Student: The target is a putative ester cyclase from Caulobacter.

Target sequence: MGTMMTAADPAFAPSDEAVVRAFIDQAWNKGDYRHLPSQLAPVVTLHFHGKDIPLRVEDMIGFVERFRNAFADFNWQVDEAVSQGGTVAMRTTFSGTMTGSFDGHPPNGKQMRVSFQLFAHVRDGRIQELWEEYDVAGMRRQLGLEP

Starting minibinder: MPEDLSFEERLERLLEVMREAENDPAIGGQDAFIIVLDAMDEFGLDTSDPEVAEELIGFIRRIFFGEEPAQ

Here is the predicted structure of the unmutated complex.
Amino acid sequence: MGTMMTAADPAFAPSDEAVVRAFIDQAWNKGDYRHLPSQLAPVVTLHFHGKDIPLRVEDMIGFVERFRNAFADFNWQVDEAVSQGGTVAMRTTFSGTMTGSFDGHPPNGKQMRVSFQLFAHVRDGRIQELWEEYDVAGMRRQLGLEP
Amino acid sequence: MPEDLSFEERLERLLEVMREAENDPAIGGQDAFIIVLDAMDEFGLDTSDPEVAEELIGFIRRIFFGEEPAQ
């Protein structure tokens, strides 16, 4: 299996869902960025708050580190996933304990557990676009960061 | 007000919003981000323009990653 299944053989390329799961597990859950250049398009479009934000790999690392530095036990769990035709949709959960600074707020030891919805377009084994929706107000409330 | 302003004037207004949000200690990074995204709508600016995209990315790096602009 291993020697017959290589990254150079298109017949054995990972599924679209597997690419997104590996991205979540390796970069977000483990802080392993070595695979990001093969998992992401050179520019990934993040669709957020009505904007199309062009992110390079270094920008994605910045967002991952924003969370991993603030929450030493950060975990992104995929709860459900479906995929078809290059589209991957996931219901997920963020969790962590605020042991570091987050968005200008000092660490406070509070915990979060937040629903996070993800929609991705994958082409040629690379994430091209991401739509993200999560309960920002709920997260801030759990962490005591409400105005 | 955006209807009578040039692109350059609208961009300068956006940059002013960015500076104000960055320098207000009462504003957290997430709130600053939303304020700037809303201001883009107000000034009729979007990331289809490469200069707007670069300014937004620079802003993101400053508020979330602790980086200075490349220049």

Tutor: All structures and binding effects here are predicted, and none is measured.

Student: The first trial edits the binder's glutamine 30 to methionine, aspartate 31 to glutamate, methionine 40 to leucine and phenylalanine 64 to leucine. What happens?

Tutor: Computed binding goes up, making this the reference. In helix 2, position 30 trades a hydrogen bond to target Arg66 for contact with target Phe48, plausibly suiting nonpolar methionine. Position 31 loses its salt bridge to target Arg140, while Leu40 still meets target Lys51. In helix 3, Leu64 keeps target Phe63 and Arg66 but leaves Asp103. No edit can be credited alone.

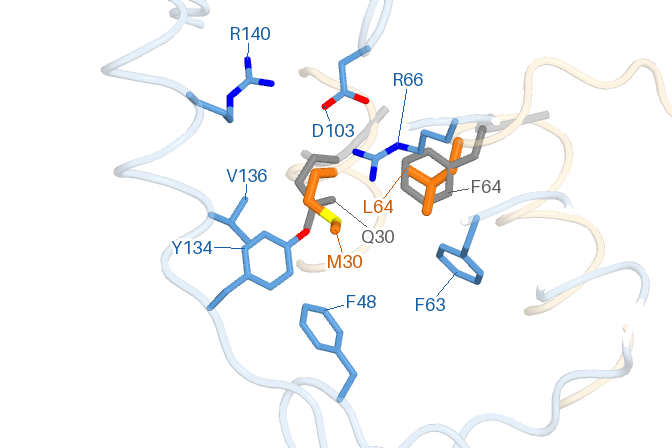
Glutamine 30 to methionine and phenylalanine 64 to leucine near target Phe48, Phe63 and Arg66, with old side chains gray, new ones orange and target residues blue. These views use one predicted model apiece and draw its polar contacts as dashes; only those that persist from model to model count as bonds in the text.

Student: What about threonine 47 to isoleucine with leucine 64 to tyrosine?

Tutor: The predicted effect is strongly negative, with no reliable placement of the binder. Isoleucine lacks the hydroxyl with which loop residue Thr47 can hydrogen-bond to target Asp52's backbone, and tyrosine may crowd target Phe63.

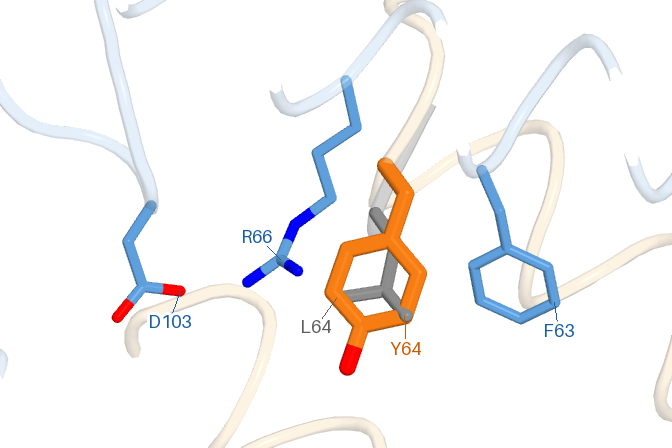
Leucine 64 to tyrosine, with target Phe63, Arg66 and Asp103.

Student: Alanine 26 to asparagine and methionine 30 to glutamine?

Tutor: These are expected to reduce affinity sharply, and the binding mode becomes uncertain. Loop residue Ala26 only grazes target Pro147, so losing methionine against target Phe48 and Val136 may matter more, though the starting design manages with glutamine.

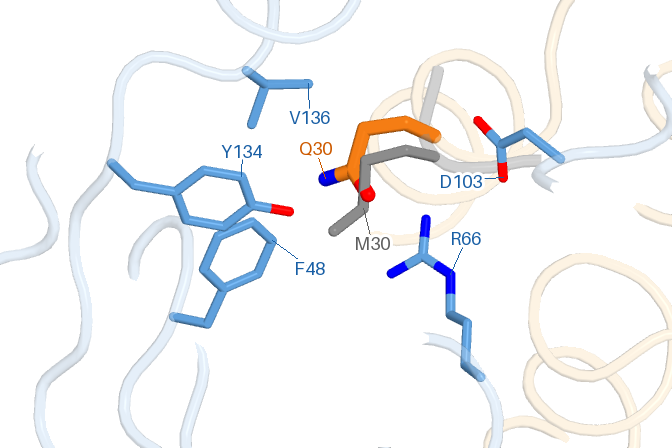
Methionine 30 to glutamine, with target Phe48, Arg66 and Val136.

Student: Alanine 21 to leucine?

Tutor: It is predicted to be beneficial and joins the reference. Neither residue makes lasting target contact from this helix 1 position, so the interface offers no explanation. Leucine might steady the binder's fold.

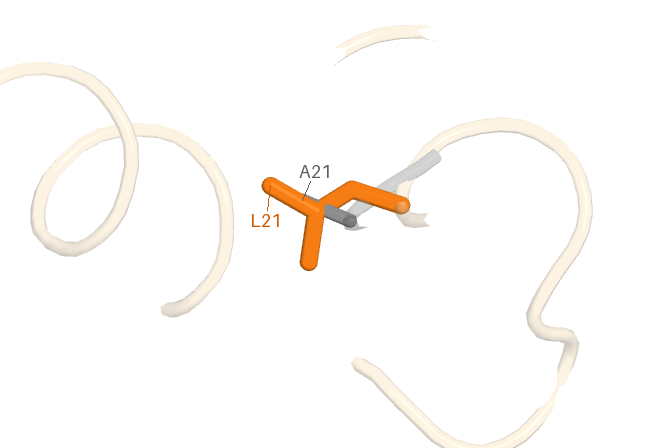
Alanine 21 to leucine, with no target residue near enough to draw.

Student: Phenylalanine 33 to leucine and proline 50 to glutamate?

Tutor: The pair is expected to enhance affinity and is kept. In helix 2, Leu33 retains target Phe48 but gives up Ile53, and binder Met30 loses its backbone hydrogen bond to target Asp103. Position 50 stays off the interface in helix 3. These contacts don't explain the gain.

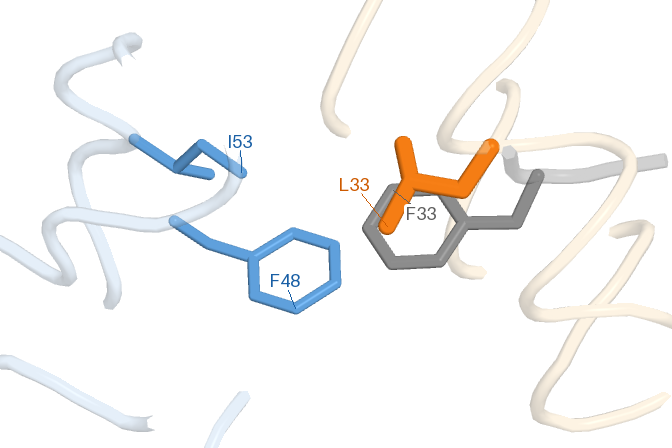
Phenylalanine 33 to leucine, with target Phe48 and Ile53.

Student: Isoleucine 27 to lysine, aspartate 41 to asparagine and isoleucine 57 to valine?

Tutor: Computed binding goes down. In helix 2, position 41's salt bridge to target Lys51 becomes a hydrogen bond, and the missing charge may be the cost. Loop position 27 remains clear of the target, while 57, in helix 3, only skims it either way.

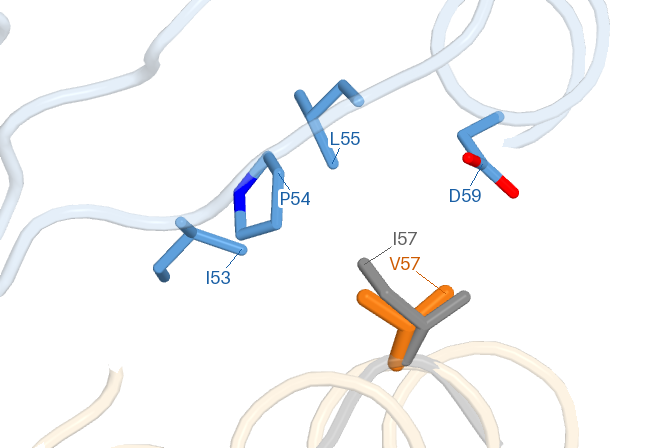
Isoleucine 57 to valine, with target Ile53, Pro54, Leu55 and Asp59.

Student: Isoleucine 27 to aspartate and arginine 61 to alanine?

Tutor: They are predicted to be deleterious. Asp27 gains a backbone hydrogen bond to target Arg140, but in helix 3, Ala61 touches target Arg66 and forfeits arginine's salt bridge to target Asp59. The binder resettles, losing nonpolar contacts with target Val136, Ile53 and Phe63, which may outweigh its new hydrogen bonds.

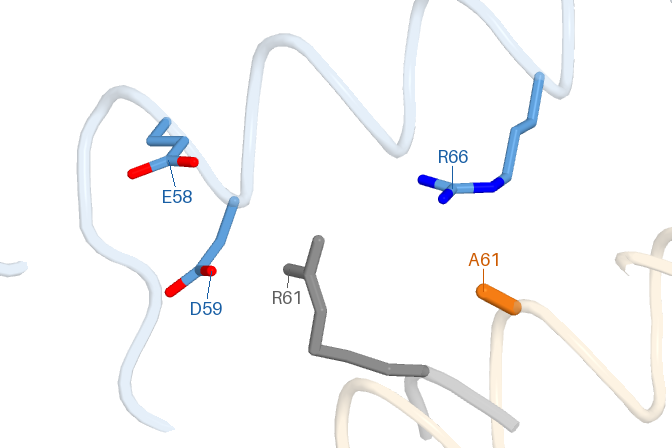
Arginine 61 to alanine, with target Glu58, Asp59 and Arg66.

Student: Aspartate 41 to alanine, arginine 61 to glutamine and leucine 64 to glutamine?

Tutor: The set is predicted to be very damaging, leaving no trustworthy complex. It removes the charges that pair with target Lys51 and Asp59 and makes a neighbour of target Phe63 polar. Any of these could contribute.

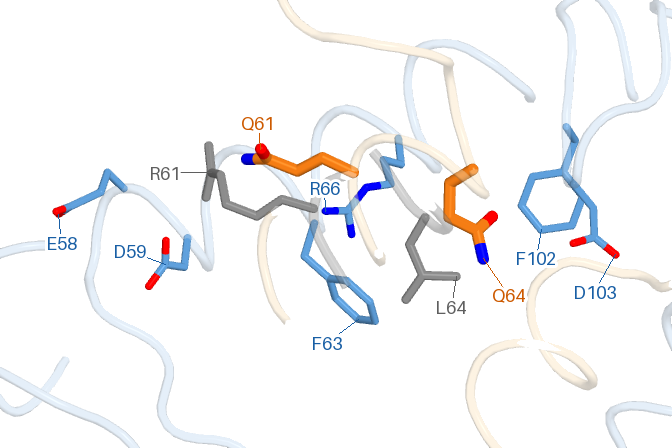
Leucine 64 and arginine 61 each to glutamine, with target Glu58, Asp59, Phe63 and Arg66.

Student: Leucine 33 to valine and isoleucine 34 to leucine?

Tutor: The predicted effect is negative. Val33 loses target Phe48, perhaps because it is too short, and binder Leu37 loses target Ile53. Leu34, also in helix 2, keeps target Phe48 and His49 and adds Val136, apparently without compensating.

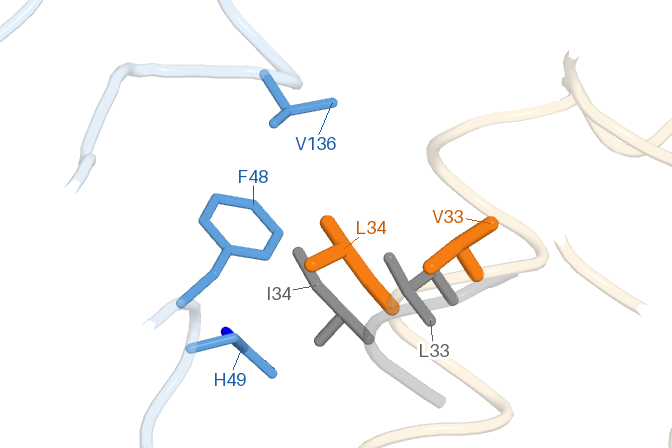
Leucine 33 to valine and isoleucine 34 to leucine, with target Phe48, His49 and Val136.

Student: Glycine 28 to serine, glycine 29 to aspartate and glutamate 31 to aspartate?

Tutor: These are predicted to be advantageous and carry forward. At the start of helix 2, Asp29 adds a salt bridge to target Arg66 and keeps the backbone hydrogen bond to target Asp103, despite their like charges. That bridge is the likeliest benefit, since loop position 28 still only brushes the target and Asp31 makes no lasting contact.

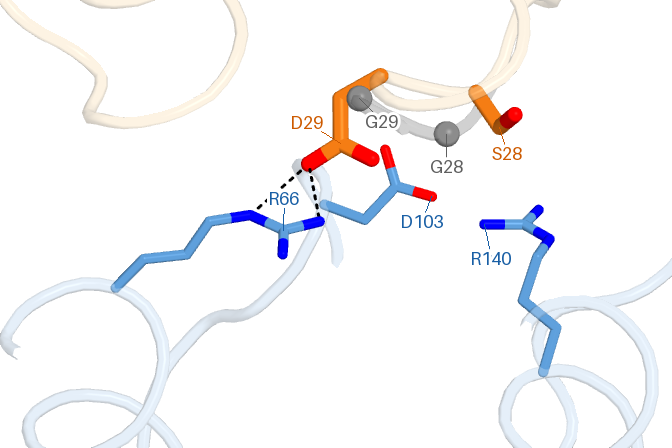
Glycine 29 to aspartate and glycine 28 to serine, with target Arg66, Asp103 and Arg140.

Student: Isoleucine 34 to leucine and leucine 40 to arginine?

Tutor: Computed binding goes down steeply, and the binder's position is unresolved. Arginine would bring positive charge beside target Lys51, where leucine rests, so repulsion is plausible. Leu34, by target Phe48 and His49, may share the blame.

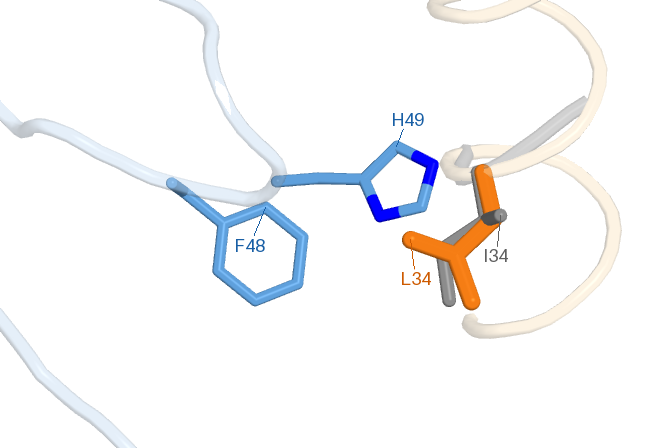
Isoleucine 34 to leucine, overlaid on the reference pose with target Phe48 and His49.

Student: Methionine 30 to tyrosine, leucine 40 to tyrosine, isoleucine 60 to leucine and arginine 61 to serine?

Tutor: Together they are expected to reduce affinity greatly, with no dependable docking. The tyrosines may be too bulky beside target Phe48 and Lys51. Leucine reshapes a helix 3 contact with target Ile53 and Phe63, and serine cannot form a salt bridge with target Asp59.

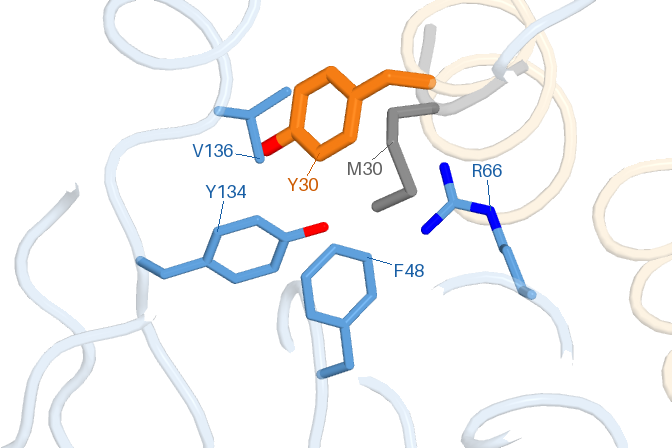
Methionine 30 to tyrosine, overlaid on the reference pose with target Phe48, Tyr134 and Val136.

Student: Serine 28 to alanine, leucine 33 to phenylalanine, leucine 37 to alanine and leucine 40 to threonine?

Tutor: The combination is predicted to be highly deleterious, and no convincing arrangement emerges. Leu37, in helix 2, spans target Phe48, His49, Lys51 and Ile53, so alanine could leave a gap. Threonine also offers target Lys51 less nonpolar surface. Phe33 appears in earlier references and position 28 is peripheral, making them weaker suspects.

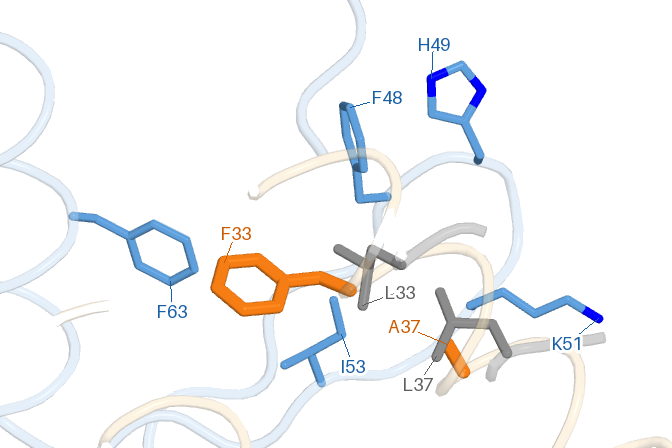
Leucine 37 to alanine and leucine 33 to phenylalanine, with target Phe48, His49, Lys51 and Ile53.

Student: Aspartate 29 to histidine and isoleucine 57 to methionine?

Tutor: The predicted effect is negative. His29 still meets target Asp103 but loses the salt bridge to target Arg66, a likely cost. Met57 settles against target Leu55 and Asp59, while binder Ile60 loses target Ile53 and binder Arg61 nears the like-charged target Arg56.

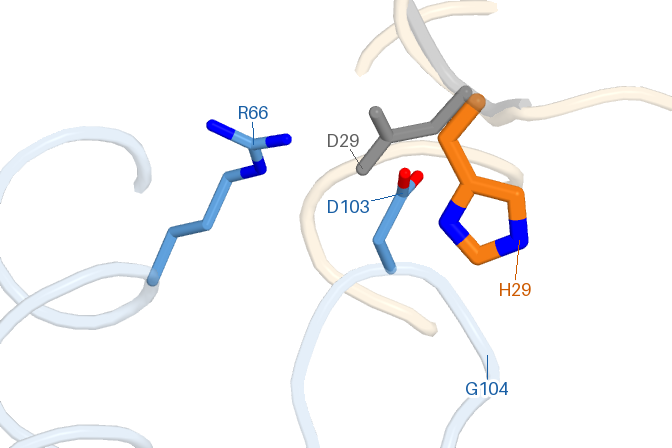
Aspartate 29 to histidine, with target Arg66, Asp103 and Gly104.

Student: Aspartate 41 to alanine and isoleucine 57 to valine?

Tutor: Computed binding goes down substantially, and the modelled complex is unreliable. Since Ile57 only skims the target, the lost charge opposite target Lys51 is the stronger suspect.

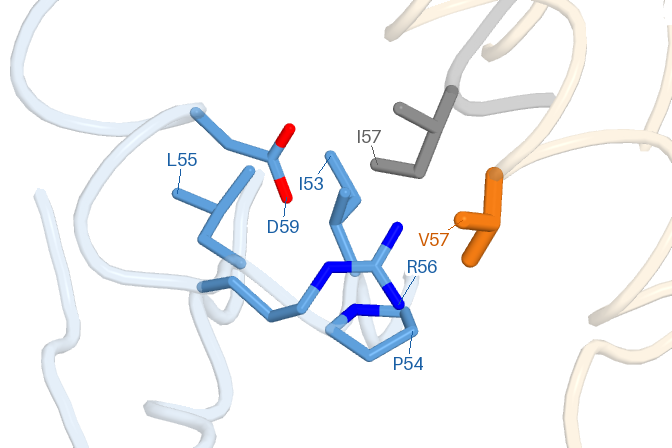
Isoleucine 57 to valine, with target Ile53, Pro54, Leu55 and Asp59.

Student: Serine 28 to aspartate, aspartate 41 to glutamate and phenylalanine 65 to leucine?

Tutor: They are predicted to be severely damaging. Glu41 preserves the salt bridge to target Lys51. Asp28 gains one to target Arg140 but sits near the acidic target Asp103, and binder Asp29 loses its bonds to target Arg66 and Asp103. In helix 3, Leu65 keeps target Gly62 and Phe63 but loses Arg66. The weakened hold around that arginine may explain the drop.

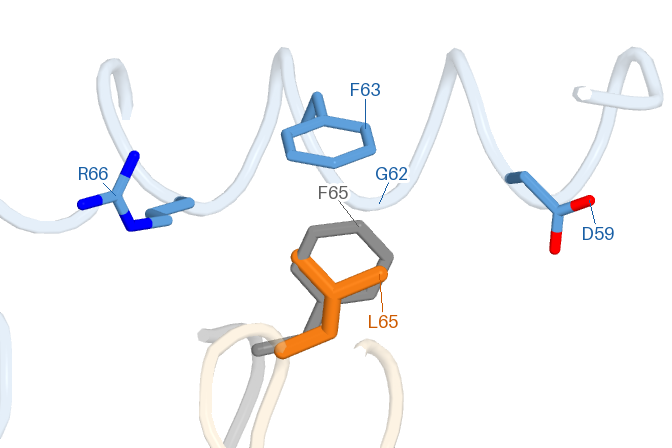
Phenylalanine 65 to leucine, with target Gly62, Phe63 and Arg66.

Student: Threonine 47 to arginine?

Tutor: This edit alone is expected to reduce affinity markedly, with the binding mode left in doubt. As with isoleucine here, the small hydroxyl side chain by target Asp52's backbone is gone, suggesting that this loop hydrogen bond matters.

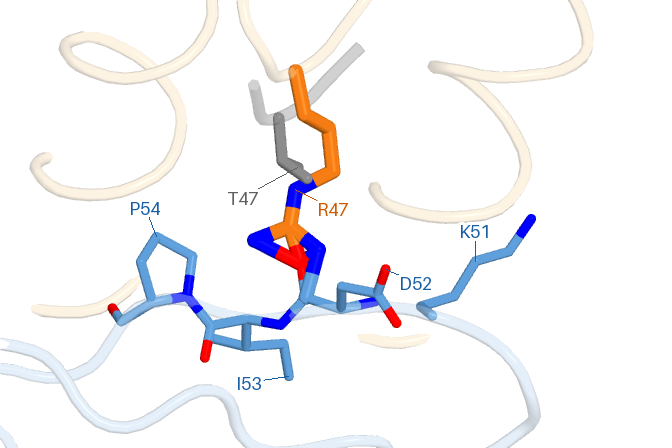
Threonine 47 to arginine, with target Lys51, Asp52, Ile53 and Pro54.

Student: Isoleucine 57 to valine?

Tutor: It is predicted to be neutral, so the reference stands. Valine still brushes target Ile53, Pro54 and Asp59, dropping only a faint contact with Leu55. That points to Ala41 as the cause of the predicted loss when the two are paired.

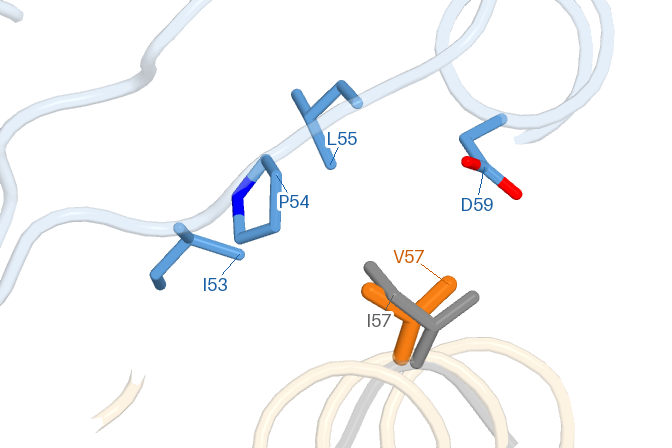
Isoleucine 57 to valine, with target Ile53, Pro54, Leu55 and Asp59.

Student: Which design is best overall?

Tutor: The reference from the tenth trial, with a confidently modelled interface and much stronger predicted binding than the start. It carries Leu21, Ser28, Asp29, Met30, Leu33, Leu40, Glu50 and Leu64, with position 31 back to aspartate.

Final sequence: MPEDLSFEERLERLLEVMRELENDPAISDMDALIIVLDALDEFGLDTSDEEVAEELIGFIRRILFGEEPAQ

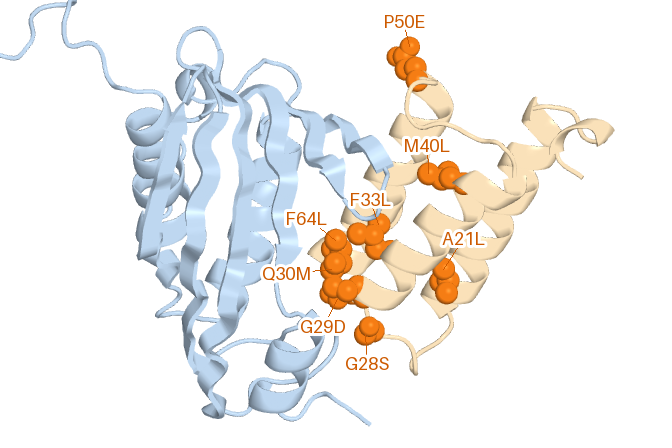
The final complex, with the target pale blue, the binder pale orange and side chains that differ from the start as orange spheres.

Student: What does this target want from a binder?

Tutor: The predictions favor a nonpolar centre with matched charges around it, though most evidence comes from combined edits. In helix 2, medium-sized nonpolar Met30, Leu33, Ile34 and Leu37 cover target Phe48, and Leu40 lies along target Lys51. In helix 3, Ile60, Leu64 and aromatic Phe65 cover target Phe63.

Around these, they favor aspartate at 29 for target Arg66, aspartate at 41 for target Lys51, arginine at 61 for target Asp59 and threonine at 47 for target Asp52's backbone. Binder Asp38's hydrogen bond to target His49 persists but is untested. Away from the interface, Leu21 is predicted to help, and position 57 tolerates valine.

The predictions disfavor removing those charges, replacing Thr47 with isoleucine or arginine, shrinking 33 or 37 below leucine, putting tyrosine at 30, 40 or 64, and adding arginine at 40 or aspartate at 28.